# Antibody substitutions against a Rhizobium DUF6894 protein

A lysine near the end of a target helix formed salt bridges with two acidic side chains of the starting antibody Fv. It belonged to a DUF6894 domain-containing protein from Rhizobium sp. NFR07, possibly represented here by a single domain.

Target sequence: MQIFHFNVIYPNKIIPDLEGSAFSDHADAQREAFRSLCSIVANDVEKGRRIEVRQIDVLAPDGSKLHSVTLAELITAVVPFDDDLFFSEVAEQLTRTGELDA

Starting Fv: VH: QVQLVQSGAELKKPGASVKLSCKASGYTFTYFDMSWVKQATGQGLEWIGEIDPDTDLTYYNEKFKGRATLTADKSTSTAYMELRSLRSEDSAVYFCARNYVNRAFDIWGTGTTVTVSS VL: DIQMTQSPSSLSASVGDRVTITCKASDHIDGYLAWYQQKPGQAPRLLISGAKTLFTGVPSRFSGSGTGKDYTLTISSLQPEDFATYYCQQVKDINRTFGGGTKVEIK

A model of the two together, with the target as the first chain:
Amino acid sequence: MQIFHFNVIYPNKIIPDLEGSAFSDHADAQREAFRSLCSIVANDVEKGRRIEVRQIDVLAPDGSKLHSVTLAELITAVVPFDDDLFFSEVAEQLTRTGELDA
Amino acid sequence: QVQLVQSGAELKKPGASVKLSCKASGYTFTYFDMSWVKQATGQGLEWIGEIDPDTDLTYYNEKFKGRATLTADKSTSTAYMELRSLRSEDSAVYFCARNYVNRAFDIWGTGTTVTVSS
Amino acid sequence: DIQMTQSPSSLSASVGDRVTITCKASDHIDGYLAWYQQKPGQAPRLLISGAKTLFTGVPSRFSGSGTGKDYTLTISSLQPEDFATYYCQQVKDINRTFGGGTKVEIK
């Protein structure tokens, strides 16, 4: 059993996991980090919140980063769509509404 | 030390309202959603709803929608639950609980007993 | 709503016994499951998240397993401090639902 910490990374904040959790190995921690990111995004969708999370970092107790699970990785894994058509339509809509600016 | 300290016991008449508080300390209050959970005497646990204390967005269990109101005060790091039109079946212990990253509850409040009797 | 059927509702056991508690979900929850321990007069305490991930500070005699709809909490060697009520919780939906609880009592 190894302790890993999941820090949740946003554009302007980091939510630390100070306690951590015990996993049998690094691969189990990576799978749980992916599931946790899915839960964050699902909550955002259900509440109508803007999805702003970038990634979850999997850290060793010494603070070294072992792995990151990203929003892009999640979307690629769980959203079936035509990449070119979908992204073109979203970009066009955001540009038309002015929501594409940072 | 992460803590959720809840307000004291409440004795109410049917038809009244109650507002329970949950004061957070030891962490950044606005970083975690806060849930409320009901436990009637000798019964299991029932999720009431949750609030994002940063945006005040809420989500309720349908059973409590319309009677429960969740609010948060960022300046005091305190979450609140108001339950209106109390009935005897609302007699329970009510917990606040911090949402962990995976939707489980990693920190629970001390609990507030509400007794509704005529 | 996803319903959680927990069994048994109670059991009697002695210190040192191996204890097994089960939860069945009405729909696939795919490892989105937590286990809690609650002692009388206290708040619940998180034991396990992600079906099998031990929360920090939880003794290693506790273990979780299962996939899909069927999940198990095991206490390998029951200790005096383990006499409590145990609850499972699905966390796949935002509307989390709990099992009915299993009271573990001294035989």

All structures and binding effects came from computation, not measurement. HC and LC mark the binder's heavy and light chains, each numbered sequentially. Every round tested a substitution on the incumbent, the best design so far.

## Round 1: HC Y31N

Carrying HC Y31N, the binder was predicted to attach far less firmly. In CDR-H1, Tyr31 had rested against target Lys13 and Ile15, whereas the variant could not be placed reliably. A small amide probably could not cover that strand surface as the ring had.

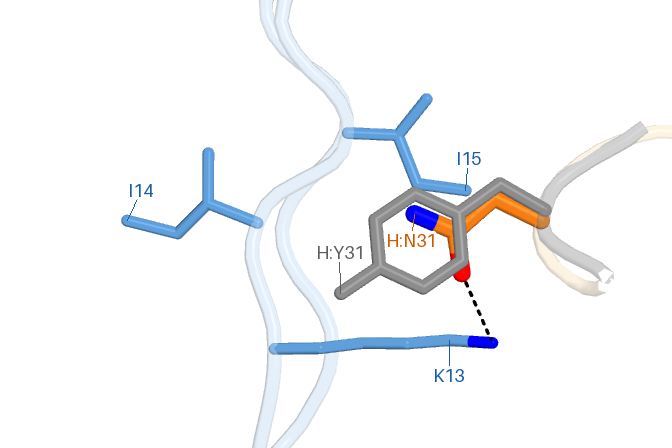
HC Y31N near target Lys13, Ile14 and Ile15, with the old side chain gray, the new one orange and target residues blue. Only one of the repeated predictions is pictured each time, with dashes for its possible hydrogen bonds; the text counts only contacts that most of the models share.

## Round 2: HC N102D

HC N102D was expected to weaken binding greatly. Asn102, in CDR-H3, had hydrogen-bonded to target Glu32. The variant had no dependable pose, but exchanging a hydrogen-bond donor for a negative charge beside a glutamate was a plausible cause.

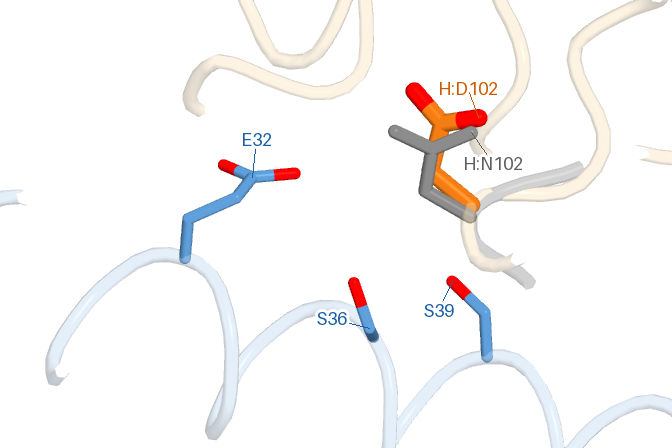
HC N102D laid onto the earlier design's pose, with target Glu32, Ser36 and Ser39.

## Round 3: HC D106A

Where HC D106A was made, predicted affinity climbed sharply, and the variant became the incumbent. Asp106, in CDR-H3, had made no lasting target contact, and alanine only grazed target Glu19. Removing a negative charge near that glutamate may have let the binder settle differently.

HC Tyr27 and Phe32 now reached target Leu18, while HC Tyr31 traded target Lys13 for Pro16. HC Val101 left target Ser36, and LC Thr56 lost a hydrogen bond to the target Gly20 backbone.

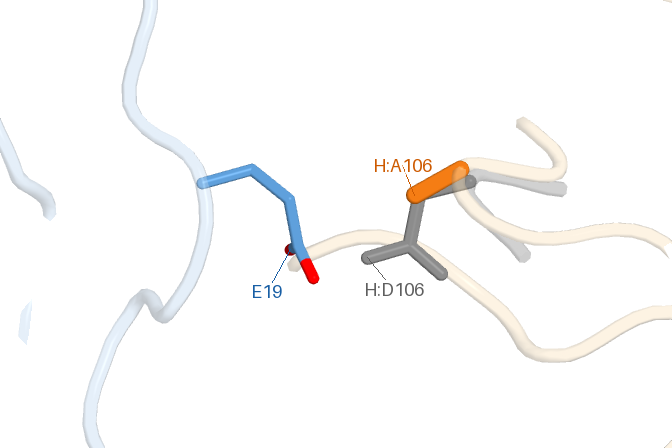
HC D106A beside target Glu19.

## Round 4: HC V101K

With HC V101K, the modelled attachment was much looser. Valine, in CDR-H3, had packed against target Phe6 and Asp17; lysine kept Phe6 but exchanged Asp17 for Ser36. The new CDR-H1 contacts with target Pro16 and Leu18 vanished, suggesting that the longer side chain shifted the binder.

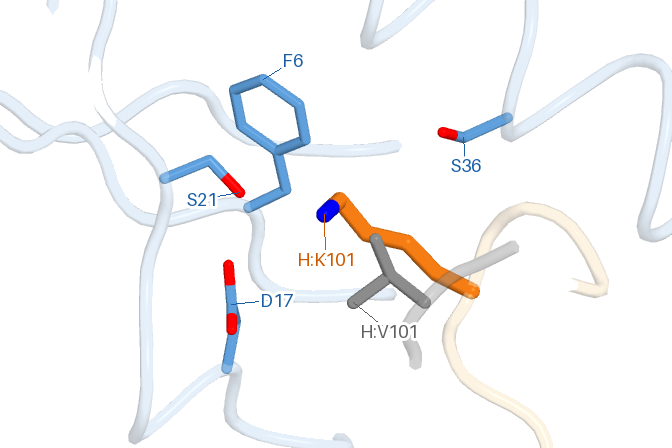
HC V101K among target Phe6, Asp17, Ser21 and Ser36.

## Round 5: HC L57R

HC L57R was expected to leave binding about as it was, and was not adopted. Leucine, in CDR-H2, had leaned on target Arg49, whereas arginine only brushed Gly48 and Arg49. Gains elsewhere, including LC Thr53 against target Glu32, may have offset losses such as HC Glu50 packing against target Lys47.

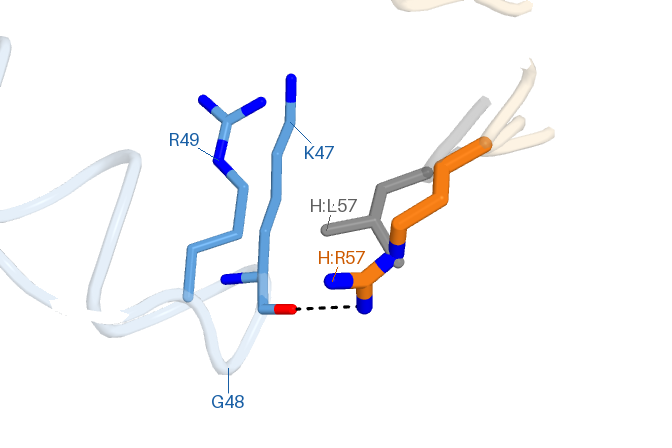
HC L57R near target Lys47, Gly48 and Arg49.

## Round 6: HC V101E

Where HC V101E was made, computed affinity fell steeply. Valine's packing against target Phe6 and Asp17 gave way to contacts with Ser36 and Ile40, and the new carboxylate lay near Asp17, which probably repelled it. CDR-H1 again lost target Pro16 and Leu18. With both charges disfavored, poor fit seemed the shared problem.

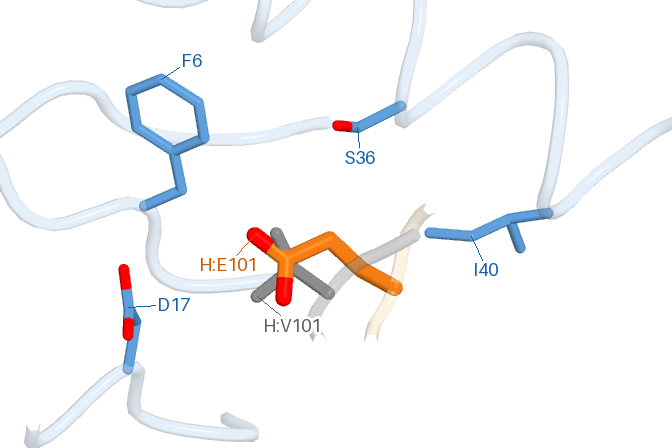
HC V101E among target Phe6, Asp17, Ser36 and Ile40.

## Round 7: HC E50Q

Carrying HC E50Q, the binder was predicted to hold less firmly. Glu50, in CDR-H2, had packed against target Lys47 and formed a salt bridge with it, while neutral glutamine scarcely reached it. HC Asp52 picked up a bridge to that lysine, apparently without making up the loss.

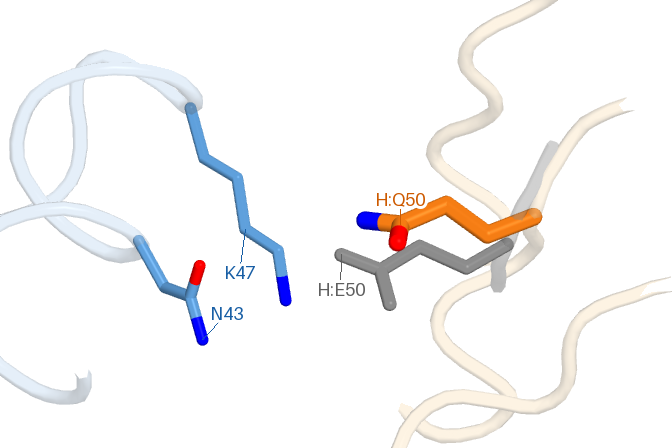
HC E50Q with target Asn43 and Lys47.

## Round 8: HC Y100L

HC Y100L was expected to weaken binding severely. Tyr100, in CDR-H3, had packed against target Asp17 and hydrogen-bonded to Asp17, Ser21 and the backbone of Gly20 and Ser21. Leucine kept no stable contact, probably because it lacked both the ring's reach and the hydroxyl suited to this polar loop.

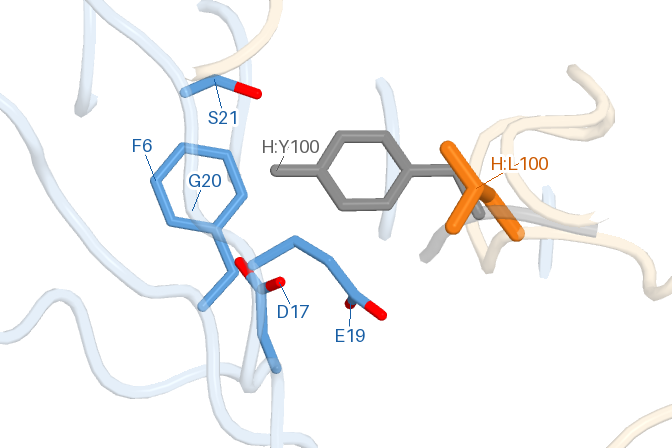
HC Y100L with target Phe6, Asp17, Glu19, Gly20 and Ser21.

## Round 9: LC L54F

Where LC L54F was made, predicted affinity rose, and this variant became the incumbent, retaining HC D106A. Leu54, in CDR-L2, had contributed a backbone-to-backbone hydrogen bond with target Ala22. Phenylalanine preserved it and added packing against target Met1 and Ala22, so burial of more nonpolar surface likely explained the gain.

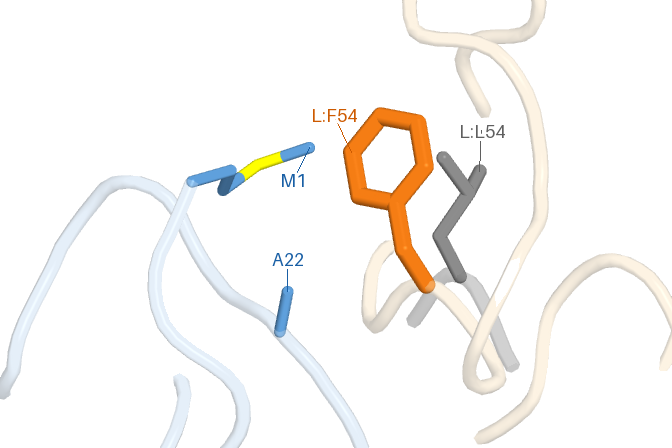
LC L54F beside target Met1 and Ala22.

## Round 10: HC L57R

Carrying HC L57R, the new incumbent was predicted to attach far less firmly. Leucine had packed against target Lys47 and Arg49, but arginine merely skimmed them and Gly48. HC Glu50 again lost its packing against target Lys47, and LC Ile94 left target Asn43. A positive charge seemed ill suited to this basic patch, though the contacts did not explain why round 5 had tolerated it.

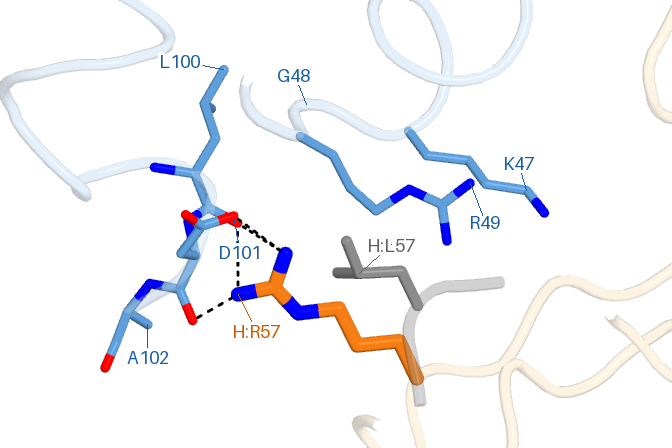
HC L57R with target Lys47, Gly48, Arg49, Leu100, Asp101 and Ala102.

## Round 11: HC N102D

HC N102D was expected to weaken this incumbent's binding too. Asparagine had hydrogen-bonded to target Glu32 and Ser36 and packed against Ser36. Aspartate lost these contacts and put its charge near Glu32, supporting the repulsion suspected in round 2. A new salt bridge between HC Arg103 and target Glu46 evidently did not compensate.

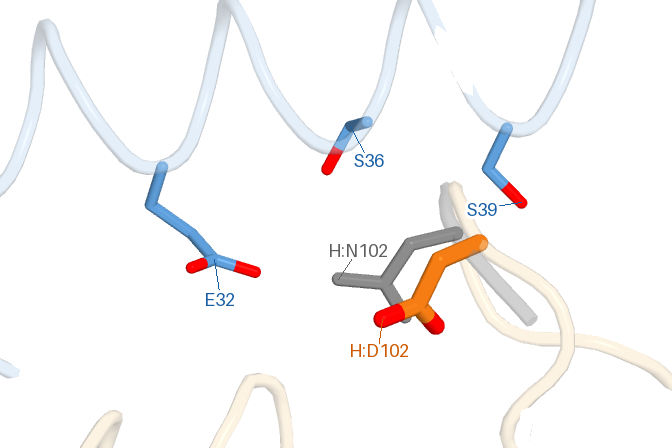
HC N102D beside target Glu32, Ser36 and Ser39.

## Round 12: HC V101R

Where HC V101R was made, modelled affinity dropped sharply. Valine had packed against target Phe6 and Asp17. Arginine kept Phe6, packed against and hydrogen-bonded to Ser36, and formed salt bridges with Asp17 and Glu32. Yet CDR-H1 lost target Pro16 and Leu18, as it had with lysine and glutamate. Attractive local contacts apparently could not pay for a long, charged residue disturbing the wider fit.

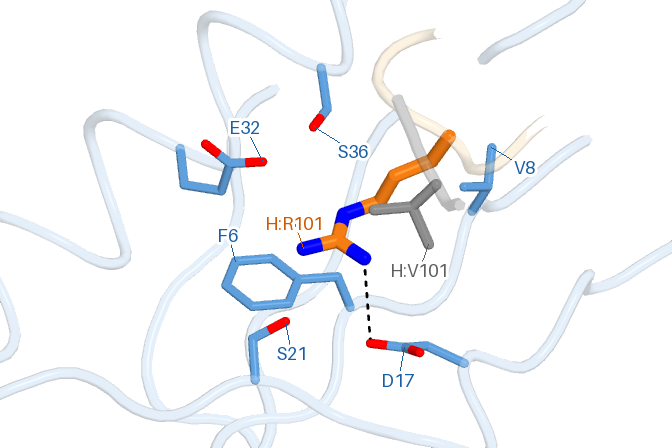
HC V101R among target Phe6, Val8, Asp17, Ser21, Glu32 and Ser36.

## Round 13: LC F54Y

Carrying LC F54Y, the binder was predicted to attach about as firmly, so phenylalanine stayed. Tyrosine reproduced the packing against target Met1 and Ala22 and the backbone bond to Ala22. The ring seemed to be what mattered, since the hydroxyl found no target partner.

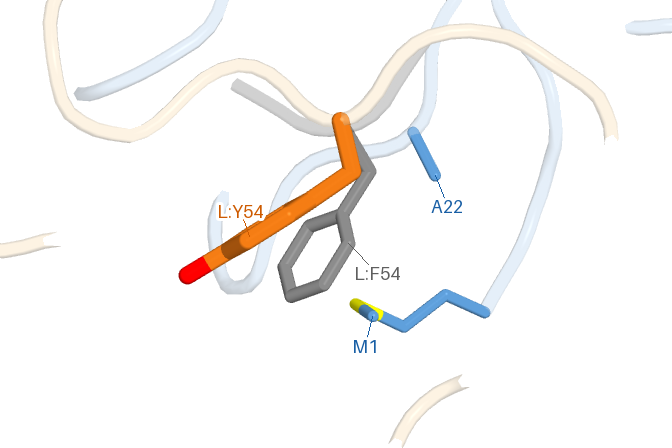
LC F54Y beside target Met1 and Ala22.

## Round 14: HC N102K

HC N102K was expected to weaken binding substantially. Asparagine's hydrogen bonds to target Glu32 and Ser36 were replaced by packing against Glu32, without a salt bridge. CDR-H1 also lost target Leu18, and HC Tyr100 its bond to the target Gly20 backbone. Alongside the aspartate results, this suggested that a compact, neutral hydrogen-bonding group suited the site better than either charge.

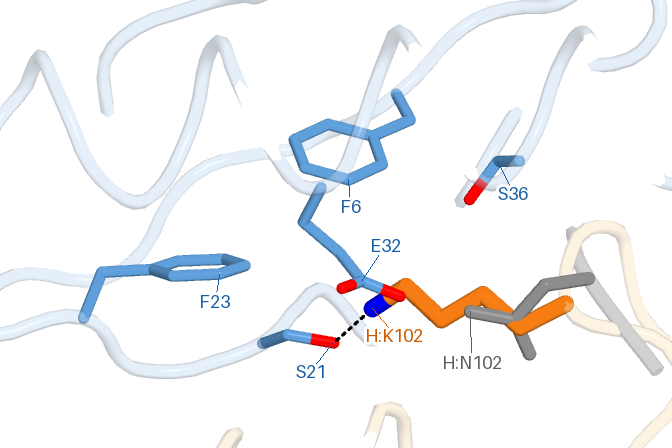
HC N102K with target Phe6, Ser21, Phe23, Glu32 and Ser36.

## Round 15: LC Y32F

Where LC Y32F was made, predicted affinity was roughly preserved, and the incumbent stood. In CDR-L1, phenylalanine kept tyrosine's packing against target Arg35 and added Cys38, while HC Tyr100 lost its bond to the target Ser21 backbone. The hydroxyl at LC position 32 appeared dispensable.

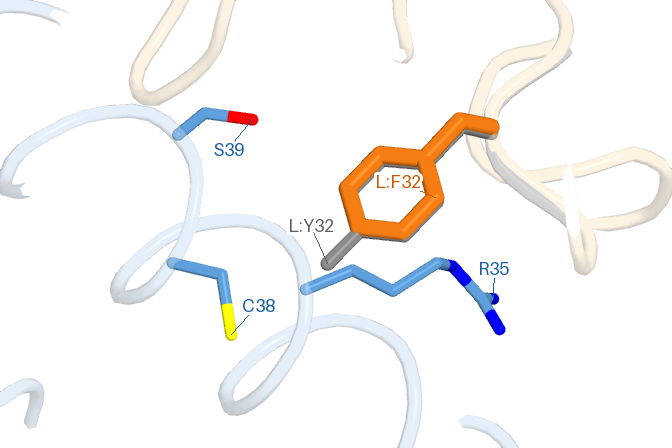
LC Y32F with target Arg35, Cys38 and Ser39.

## Round 16: HC N99D

With HC N99D, the binder was predicted to hold less firmly. Asn99, in CDR-H3, had only brushed target Asn43, and aspartate made no persistent contact. HC Glu50 and Leu57 stopped packing against target Lys47, while CDR-L1 gained hydrogen bonds to target Arg35. The effect seemed indirect, and the contacts left its cause unclear.

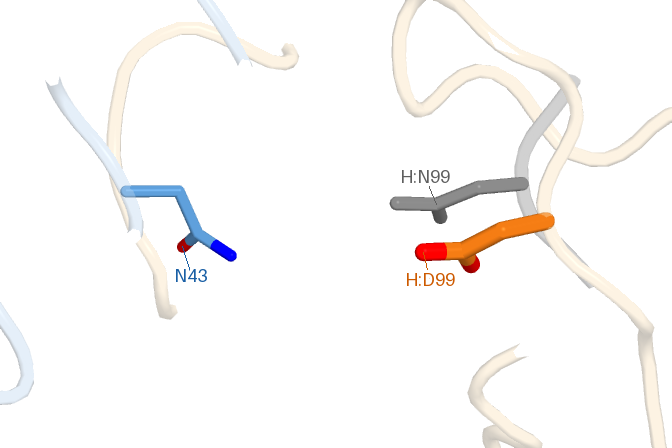
HC N99D near target Asn43.

## The design carried forward

The best design was the round 9 incumbent, HC D106A/LC L54F. It was predicted to bind far better than the start, with a confidently modelled interface.

Its sequence: VH: QVQLVQSGAELKKPGASVKLSCKASGYTFTYFDMSWVKQATGQGLEWIGEIDPDTDLTYYNEKFKGRATLTADKSTSTAYMELRSLRSEDSAVYFCARNYVNRAFAIWGTGTTVTVSS VL: DIQMTQSPSSLSASVGDRVTITCKASDHIDGYLAWYQQKPGQAPRLLISGAKTFFTGVPSRFSGSGTGKDYTLTISSLQPEDFATYYCQQVKDINRTFGGGTKVEIK

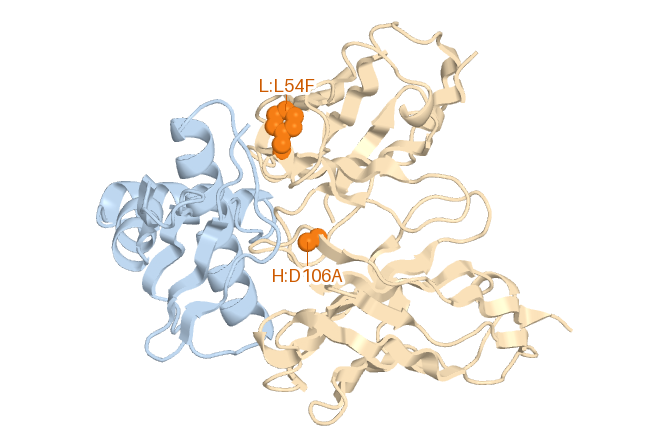
The final complex, with the target pale blue, the binder pale orange and side chains that differ from the start as orange spheres.

## What the predictions favored

CDR-H3 was especially sensitive. The predictions favored tyrosine at HC 100 against the target's Asp17–Ser21 loop, compact nonpolar valine at HC 101 against target Phe6, and neutral asparagine at HC 102 between target Glu32 and Ser36. Alanine was preferred to aspartate at HC 106, near target Glu19.

Aromatic rings suited HC 31, over target Ile15, and LC 54, over target Met1 and Ala22. Phenylalanine and tyrosine served about equally at LC 54, and also at LC 32 against target Arg35. The basic patch of target Lys47 and Arg49 favored glutamate at HC 50, with leucine the safer choice at HC 57. HC Asp33 and Asp52 also formed salt bridges there but were never varied.

The predictions argued against losing the tyrosines at HC 31 or 100, neutralizing HC 50, or adding charge at HC 99, 101 or 102, even where new salt bridges formed.